Designing a minibinder for a P-II nitrogen regulator

The surface this binder covers is a patchwork of helix and loop on a bacterial P-II family nitrogen regulator. One helix presents a row of glutamates, while the nearby loops mix hydrophobic and positively charged side chains. The binder, a 94-residue protein, meets this surface mainly with its strands.

Target sequence: MELKKVVALVRGSVLEEVEERLRQLGVKGISVSHIKGYGEYTNLFKADRMTAHAKIEIFSEQSAVDEIVTAIIETAHCGIAGDGIVAVQPVDKVYRIRTKALIKPQEW

Starting binder sequence: GPQIVDIDLEYDTSAKKNAPPVVVTVEDEDGNEVEVIVMARRAIRDGRVAWRLAVEIDGEFVGRAPLPSADAGKRRARVSLDLRSAEFTHEDLN

Predicted structure:
């Protein structure tokens, strides 16, 4: 079973919509943090040229990745520079701290 | 420039997609350029379509408010945004 980590950087204004869409999709857990960065849009109005975004991280089995990525993109899309990015990374092992063991295939 | 900026947006309550964002650059009272984005975004809450206003100033989310969602058709709203406090109100122009 291949495991992946999906990392999405989205506008703060669409974060709640993305969270709700992922919940409706059955995604069992996500982590959200708030970051600053620059890229497609450089905030020329701020000295550090940074724009605030939300970072969403999801651990998933490979079979669900395409559906998760599509849902994030369609939900977060505004059509304006600064919409953000989605990346997919391989992950070797995911442990559940409470059980001190690898997350079982049937729990994904 | 003014402390309070009025920005109009249109959305169609029967649409199945978000309205195009409205992006404006305005000058604050200190002469600095400020980019404002206002969006009418479609959501489903409790099985009903609900439209919501979202506002960004210089790429930062400042708030959200419900928009009229009943009756199919095009609607217009005016957002009055205080650039200093980031507080806003809106009114239905229909």
């Amino acid at each position: 079973m291949e495991l992946k980590k999906v990392v999405a950087l989205v506008r703060g204004s669409v974060l709640e919509e993305v969270e709700e869409r992922l919940r409706q999709l059955g995604v069992k857990g996500i982590s959200v943090s708030h970051i600053k960065g620059y890229g497609e849009y450089t905030n020329l109005f701020k000295a550090d040229r940074m724009t605030a975004h939300a970072k969403i991280e999801i651990f998933s089995e490979q079979s669900a990745v395409d559906e998760i990525v599509t849902a994030i993109i369609e939900t977060a899309h505004c059509g304006i520079a600064g919409d953000g990015i989605v990346a997919v990374q391989p992950v070797d092992k995911v442990y559940r701290i409470r059980t001190k063991a690898l997350i079982k295939p049937q729990e994904w | 420039g003014p402390q309070i900026v009025d920005i109009d947006l249109e959305y169609d309550t029967s649409a199945k997609k978000n309205a195009p964002p409205v992006v404006v650059t305005v000058e604050d009272e200190d002469g600095n350029e400020v980019e404002v984005i206002v969006m009418a975004r479609r959501a489903i809450r409790d099985g009903r379509v609900a439209w919501r206003l979202a506002v960004e100033i210089d790429g930062e989310f400042v708030g959200r408010a419900p928009l009229p969602s009943a009756d199919a058709g095009k609607r217009r709203a005016r957002v009055s945004l205080d650039l200093r406090s980031a507080e806003f109100t809106h009114e239905d122009l229909n």

At the outset, binder residues R41, R52, E56, F61 and R64 face the target stretch from R11 to E17, where a loop leads into the acidic helix. Binder residues P21, I37 and M39 rest against the target loop carrying C78 and I80, and binder E33 and E35 reach target F45 and Y41.

Each step makes one replacement in the binder and compares the result with the reference, meaning the best design so far. All structures here are computed, so every effect on binding is a prediction and not a measurement.

Q: What does I37K, on the binder's third strand, do?

A: Computed binding goes down sharply. I37 rests against target I80, and with lysine there the binder has no reliably predicted placement. A charged group is probably a poor partner for that hydrophobic side chain. The starting design remains the reference.

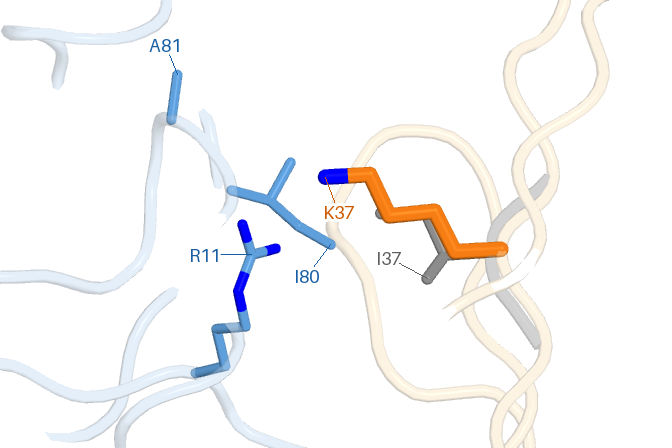
I37K is overlaid on the reference pose near target R11, I80 and A81, with the old side chain gray, the new one orange and target residues blue. Each close-up shows one of several predicted models, with close polar atoms joined by dashes; only those that persist from model to model count as bonds in the text.

Q: How does A54K, on the fourth strand, fare?

A: It is a better predicted binder. Alanine only grazes target S13, whereas lysine donates a hydrogen bond to the S13 backbone and forms a salt bridge with target E17. Its length and compact charged tip seem to suit both partners at once. A54K is carried forward in the new reference.

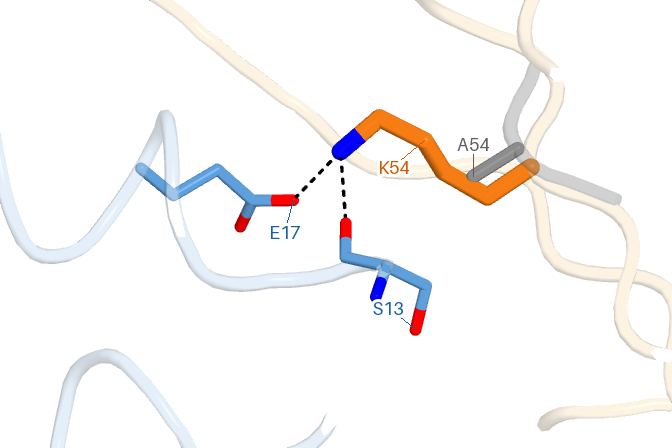
A54K is shown with target S13 and E17.

Q: What follows from E56A, on the same strand?

A: The modelled interaction gets much weaker. E56 forms a salt bridge with target R11, and both touches and hydrogen bonds to target S13. Alanine can supply neither polar bond, which may be why no dependable pose emerges. The reference keeps E56.

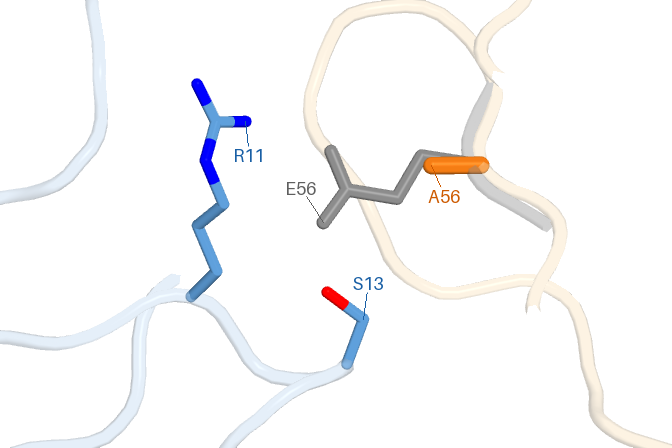
E56A is overlaid on the reference pose beside target R11 and S13.

Q: And E56Y, which puts a larger side chain there?

A: This is a far poorer predicted binder, and its placement is uncertain. Tyrosine can form hydrogen bonds, but it lacks the negative charge that pairs with target R11. A hydroxyl on a bulky ring apparently cannot stand in for glutamate's carboxylate.

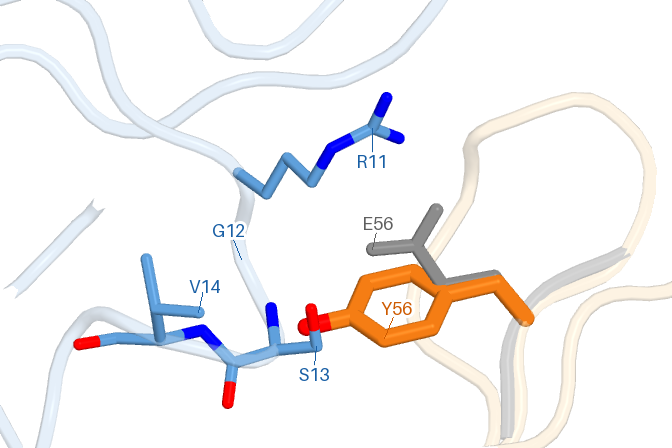
E56Y is superimposed on the reference pose with target R11, G12, S13 and V14.

Q: What comes of R41K, an exchange of positive residues on the third strand?

A: Computed binding goes down. Lysine preserves arginine's packing against target V14 and E17 and its hydrogen bond to the target T75 backbone, but loses the salt bridge to E17. Meanwhile, binder R52 gains bridges to target E17 and E20, and binder I44 gains a backbone hydrogen bond to target Q24. With gains alongside the loss, the contacts give no clear explanation. The replacement is dropped.

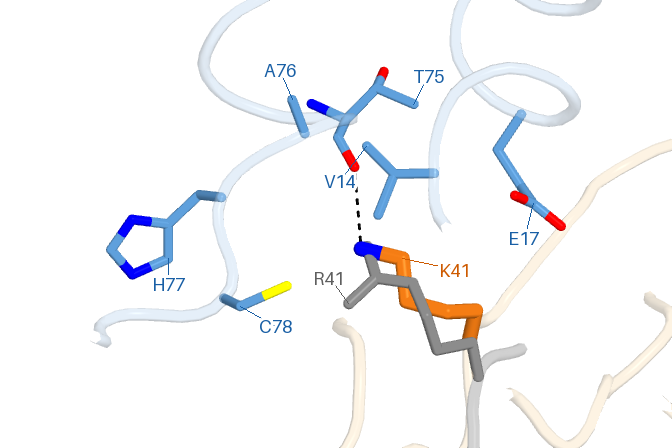
R41K appears with target V14, E17 and T75 through C78.

Q: How does the opposite exchange, K54R, turn out on the fourth strand?

A: The modelled interaction gets far weaker. Arginine forms salt bridges with target E16 and E17, but gives up lysine's hydrogen bond to the target S13 backbone. This suggests that positive charge alone is insufficient, and that arginine's broad, flat tip fits the spot less well. K54 stays.

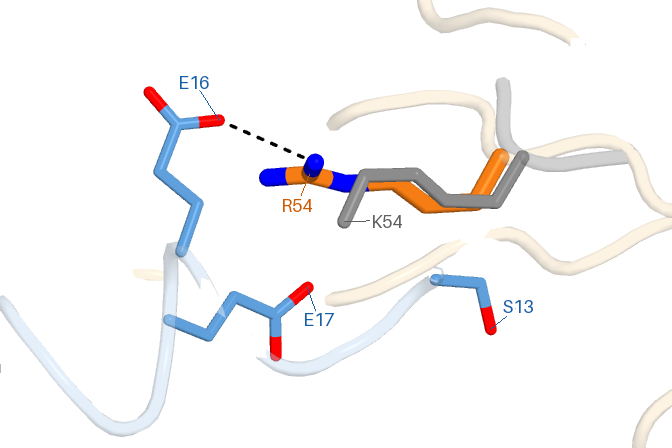
K54R is drawn with target S13, E16 and E17.

Q: What happens with E60Y, on the fifth strand?

A: The variant is a poorer predicted binder. In the current reference, E60 has no lasting contact with the target. Tyrosine reaches target A52, but the salt bridge between binder D58 and target R49 disappears. The new packing may be worth less than the lost charge pair, and it is not kept.

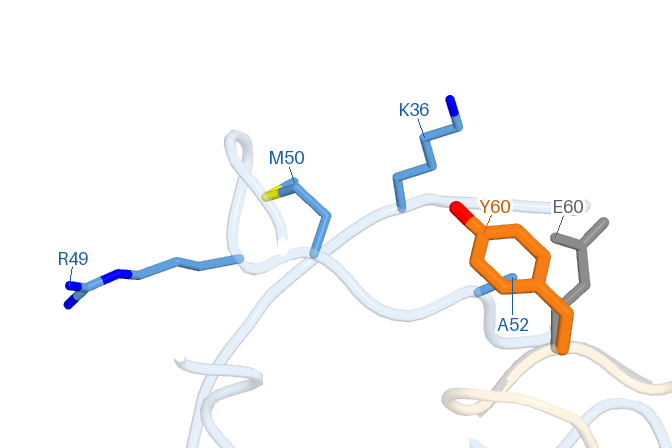
E60Y is shown among target K36, R49, M50 and A52.

Q: What is the effect of E56F, on the fourth strand?

A: Computed binding goes down steeply, and no convincing bound arrangement is found. Phenylalanine has no polar group to take over glutamate's bonds with target R11 and S13, and its hydrophobic surface seems to offer no compensation.

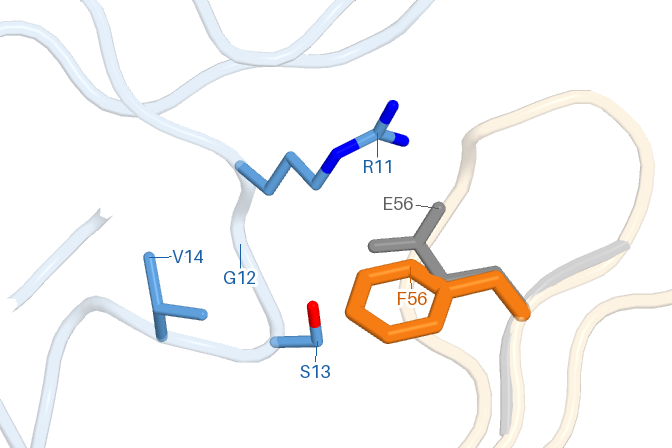
E56F is laid over the reference pose near target R11 through V14.

Q: What if K54E reverses a charge on that strand?

A: The result is a much poorer predicted binder with no trustworthy pose. Glutamate cannot donate lysine's hydrogen bond to the target S13 backbone, and it probably repels target E17, which lysine attracts. The reference still carries only A54K.

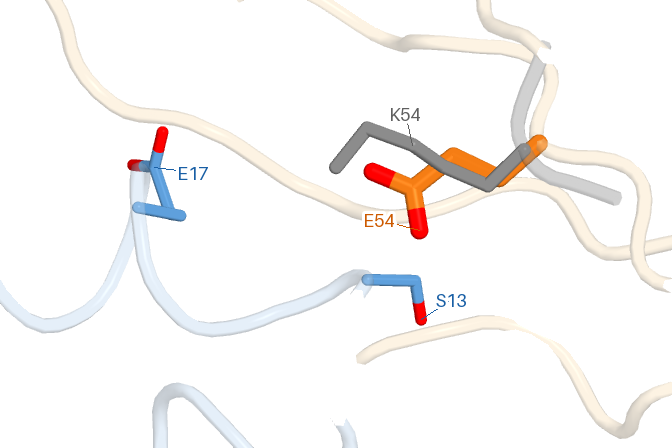
K54E appears beside target S13 and E17.

Q: How does the third strand take R41V, a change to a small, branched residue?

A: The modelled interaction gets stronger. Valine still lies against target V14 and E17, although arginine's salt bridge to E17 and hydrogen bond to the target T75 backbone are gone. The binder shifts: its loop residue N18 now hydrogen bonds to the backbone of target T75 and H77, and its V23 moves from target I80 to L44. The compact side chain plausibly allows a better overall seating. R41V joins A54K in the reference.

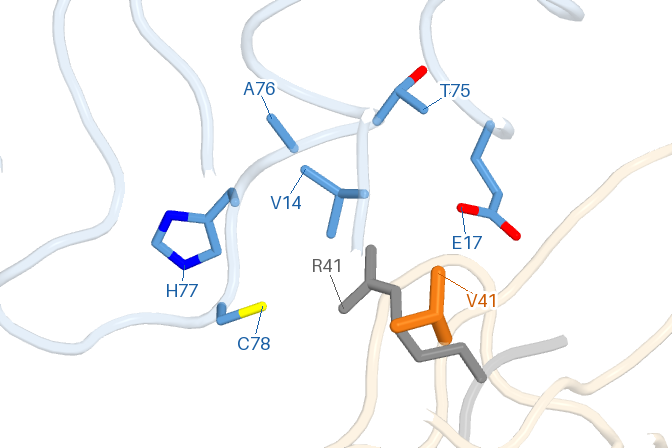
R41V is drawn with target V14, E17 and T75 through C78.

Q: What does A43K do, further along the same strand?

A: Computed binding goes down. Alanine just brushes target E17 and E20, while lysine leans on E17 and forms a salt bridge with target E16. However, binder R52 loses its bridges to E17 and E20. Binder V23 also leaves target F45, though binder I37 picks up target L44. The added lysine may compete with R52 for the same acidic patch, and A43 is retained.

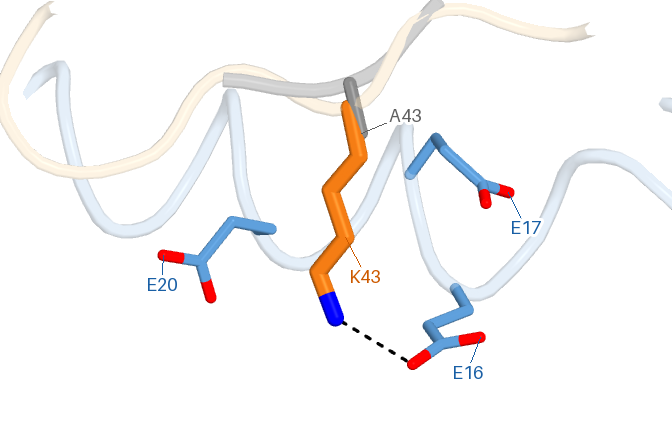
A43K is shown with target E16, E17 and E20.

Q: How does F61R, on the fifth strand, compare with the reference?

A: It is a poorer predicted binder. Phenylalanine covers target G12 and S13, but arginine touches only S13. Elsewhere, binder E33 and D58 gain polar contacts with target K46, binder V23 trades target L44 and F45 for I80, and binder E35 loses F45. Glycine leaves the helix backbone exposed, and an aromatic ring likely covers it better than a flexible, charged chain.

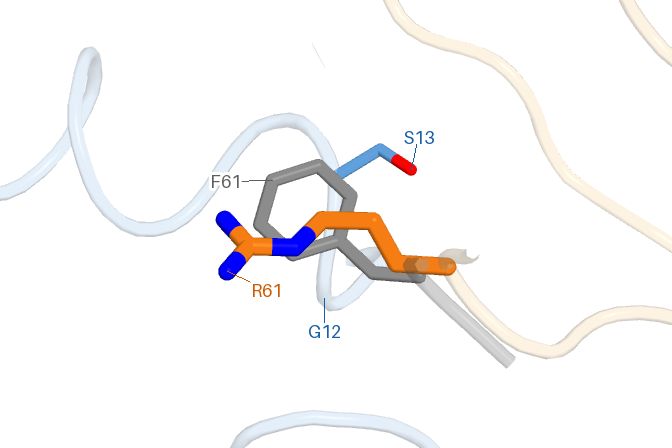
F61R appears next to target G12 and S13.

Q: What results from E56R, a charge reversal on the fourth strand?

A: The modelled interaction gets much weaker, leaving the binder without a reliable placement. Where glutamate pairs with target R11 and hydrogen bonds to target S13, arginine would bring two positive charges together. Repulsion probably adds to the loss of the carboxylate.

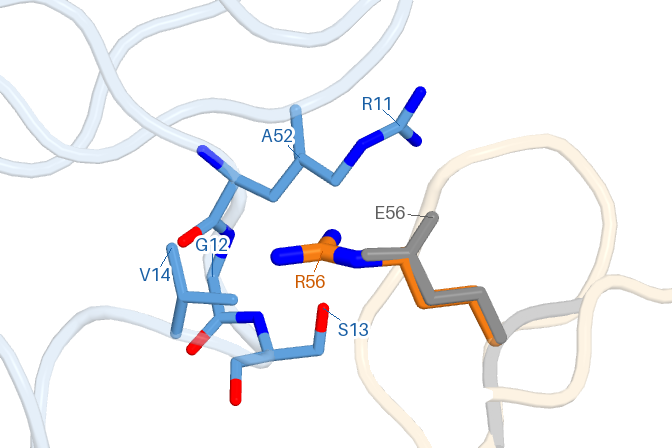
E56R is overlaid on the reference pose with target R11 through V14 and A52.

Q: What about F61E, which puts an acid on the fifth strand?

A: Computed binding goes down by a large margin. Glutamate keeps contact with target S13 but, like arginine, loses G12. Binder V23 again slips from target L44 and F45 to I80, and binder D58 loses its bridge to target R49, while binder E33 and E35 gain contacts with target F45 and Y41. Besides removing the ring, the replacement sets a negative charge near an acidic helix, which could explain the larger penalty.

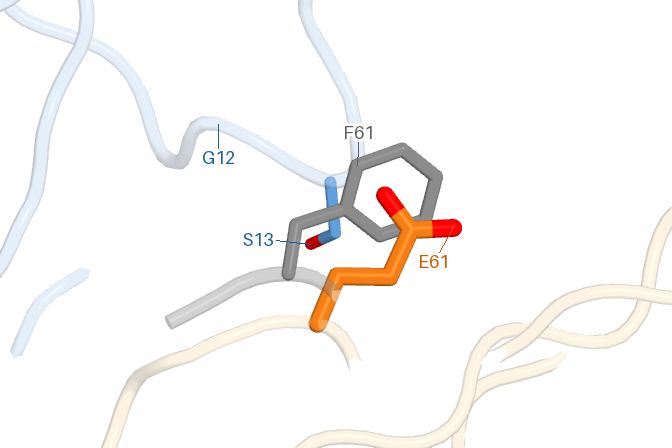
F61E is drawn beside target G12 and S13.

Q: What does P21I do in a loop of the binder?

A: Computed binding is essentially unchanged. Proline and isoleucine both sit against target C78 and I80, so either nonpolar side chain seems able to fill this role. The reference keeps proline.

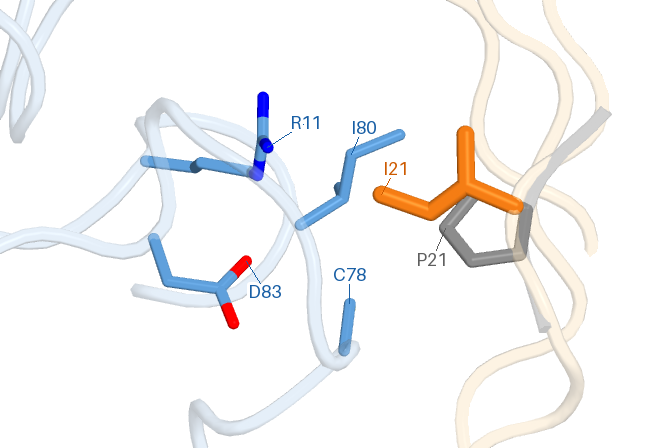
P21I is shown with target R11, C78, I80 and D83.

Q: How does R52L, on the fourth strand, fare?

A: It is a far poorer predicted binder. Arginine forms salt bridges with target E16, E17 and E20, whereas leucine scarcely reaches E17. Binder V23 loses target L44 and F45, and binder V41 loses target V14, despite new contacts from binder E33 and E35. A long, positive side chain appears to hold the binder against the acidic helix, and R52 stays.

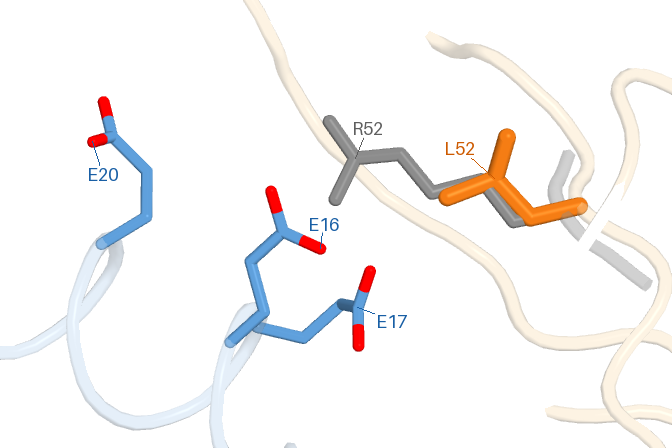
R52L appears with target E16, E17 and E20.

Q: What happens with V23Y, on the second strand?

A: The modelled interaction gets weaker. Valine nestles against target L44 and F45, but tyrosine meets target I80 instead, and binder V41 loses touch with target V14. The ring may be too large for the seating that valine allows, and the replacement is set aside.

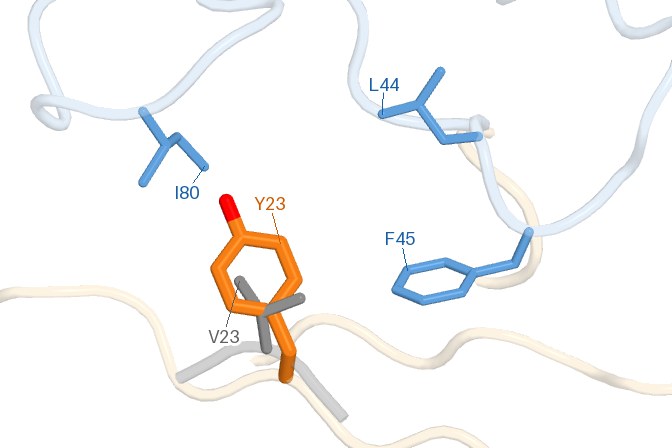
V23Y is drawn with target L44, F45 and I80.

Q: What does E56F do now that the reference includes R41V?

A: Computed binding again goes down sharply, with no dependable pose. E56 still engages target R11 and S13 in the shifted reference, so phenylalanine presumably removes the same polar bonds as before.

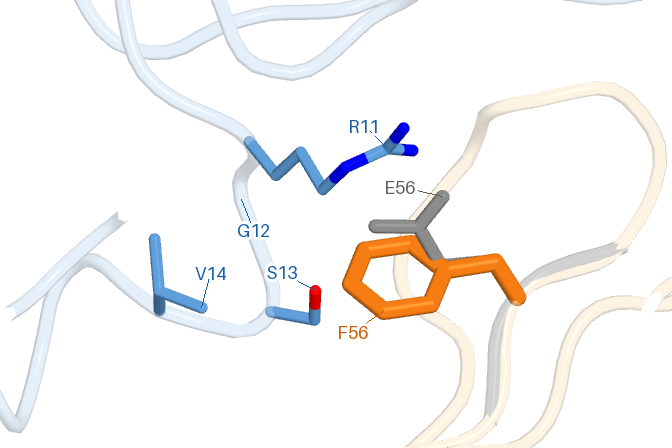
E56F is superimposed on the reference pose beside target R11, G12, S13 and V14.

The best design overall carries A54K and R41V. It is a far better predicted binder than the starting design, and its interface is modelled with confidence.

Final binder sequence: GPQIVDIDLEYDTSAKKNAPPVVVTVEDEDGNEVEVIVMAVRAIRDGRVAWRLKVEIDGEFVGRAPLPSADAGKRRARVSLDLRSAEFTHEDLN

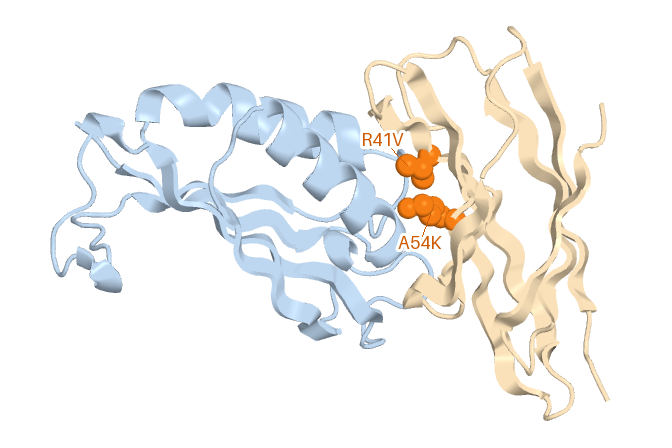
The whole final complex shows the target in pale blue and the binder in pale orange, with the side chains changed by A54K and R41V as orange spheres.

The predictions favor a binder that matches the charges around the target's acidic helix with precisely placed side chains. Binder position 56 does best with glutamate, facing target R11 and S13, since small, aromatic and positive substitutes all fare much worse. Binder position 52 favors arginine, spanning target E16, E17 and E20. Binder position 54 favors lysine specifically, which in the final model reaches target E16, E17 and the S13 backbone.

Around these charge pairs, the predictions favor nonpolar side chains of suitable size: binder F61 over target G12 and S13, binder I37 against target I80, binder V41 against target V14 and E17, and binder V23 against target L44 and F45. Binder position 21 accepts proline or isoleucine. The modelled results argue against lysine at binder position 37, either charge at 61, tyrosine at 23 or 60, and an extra lysine at 43, where a new salt bridge comes with the loss of existing ones.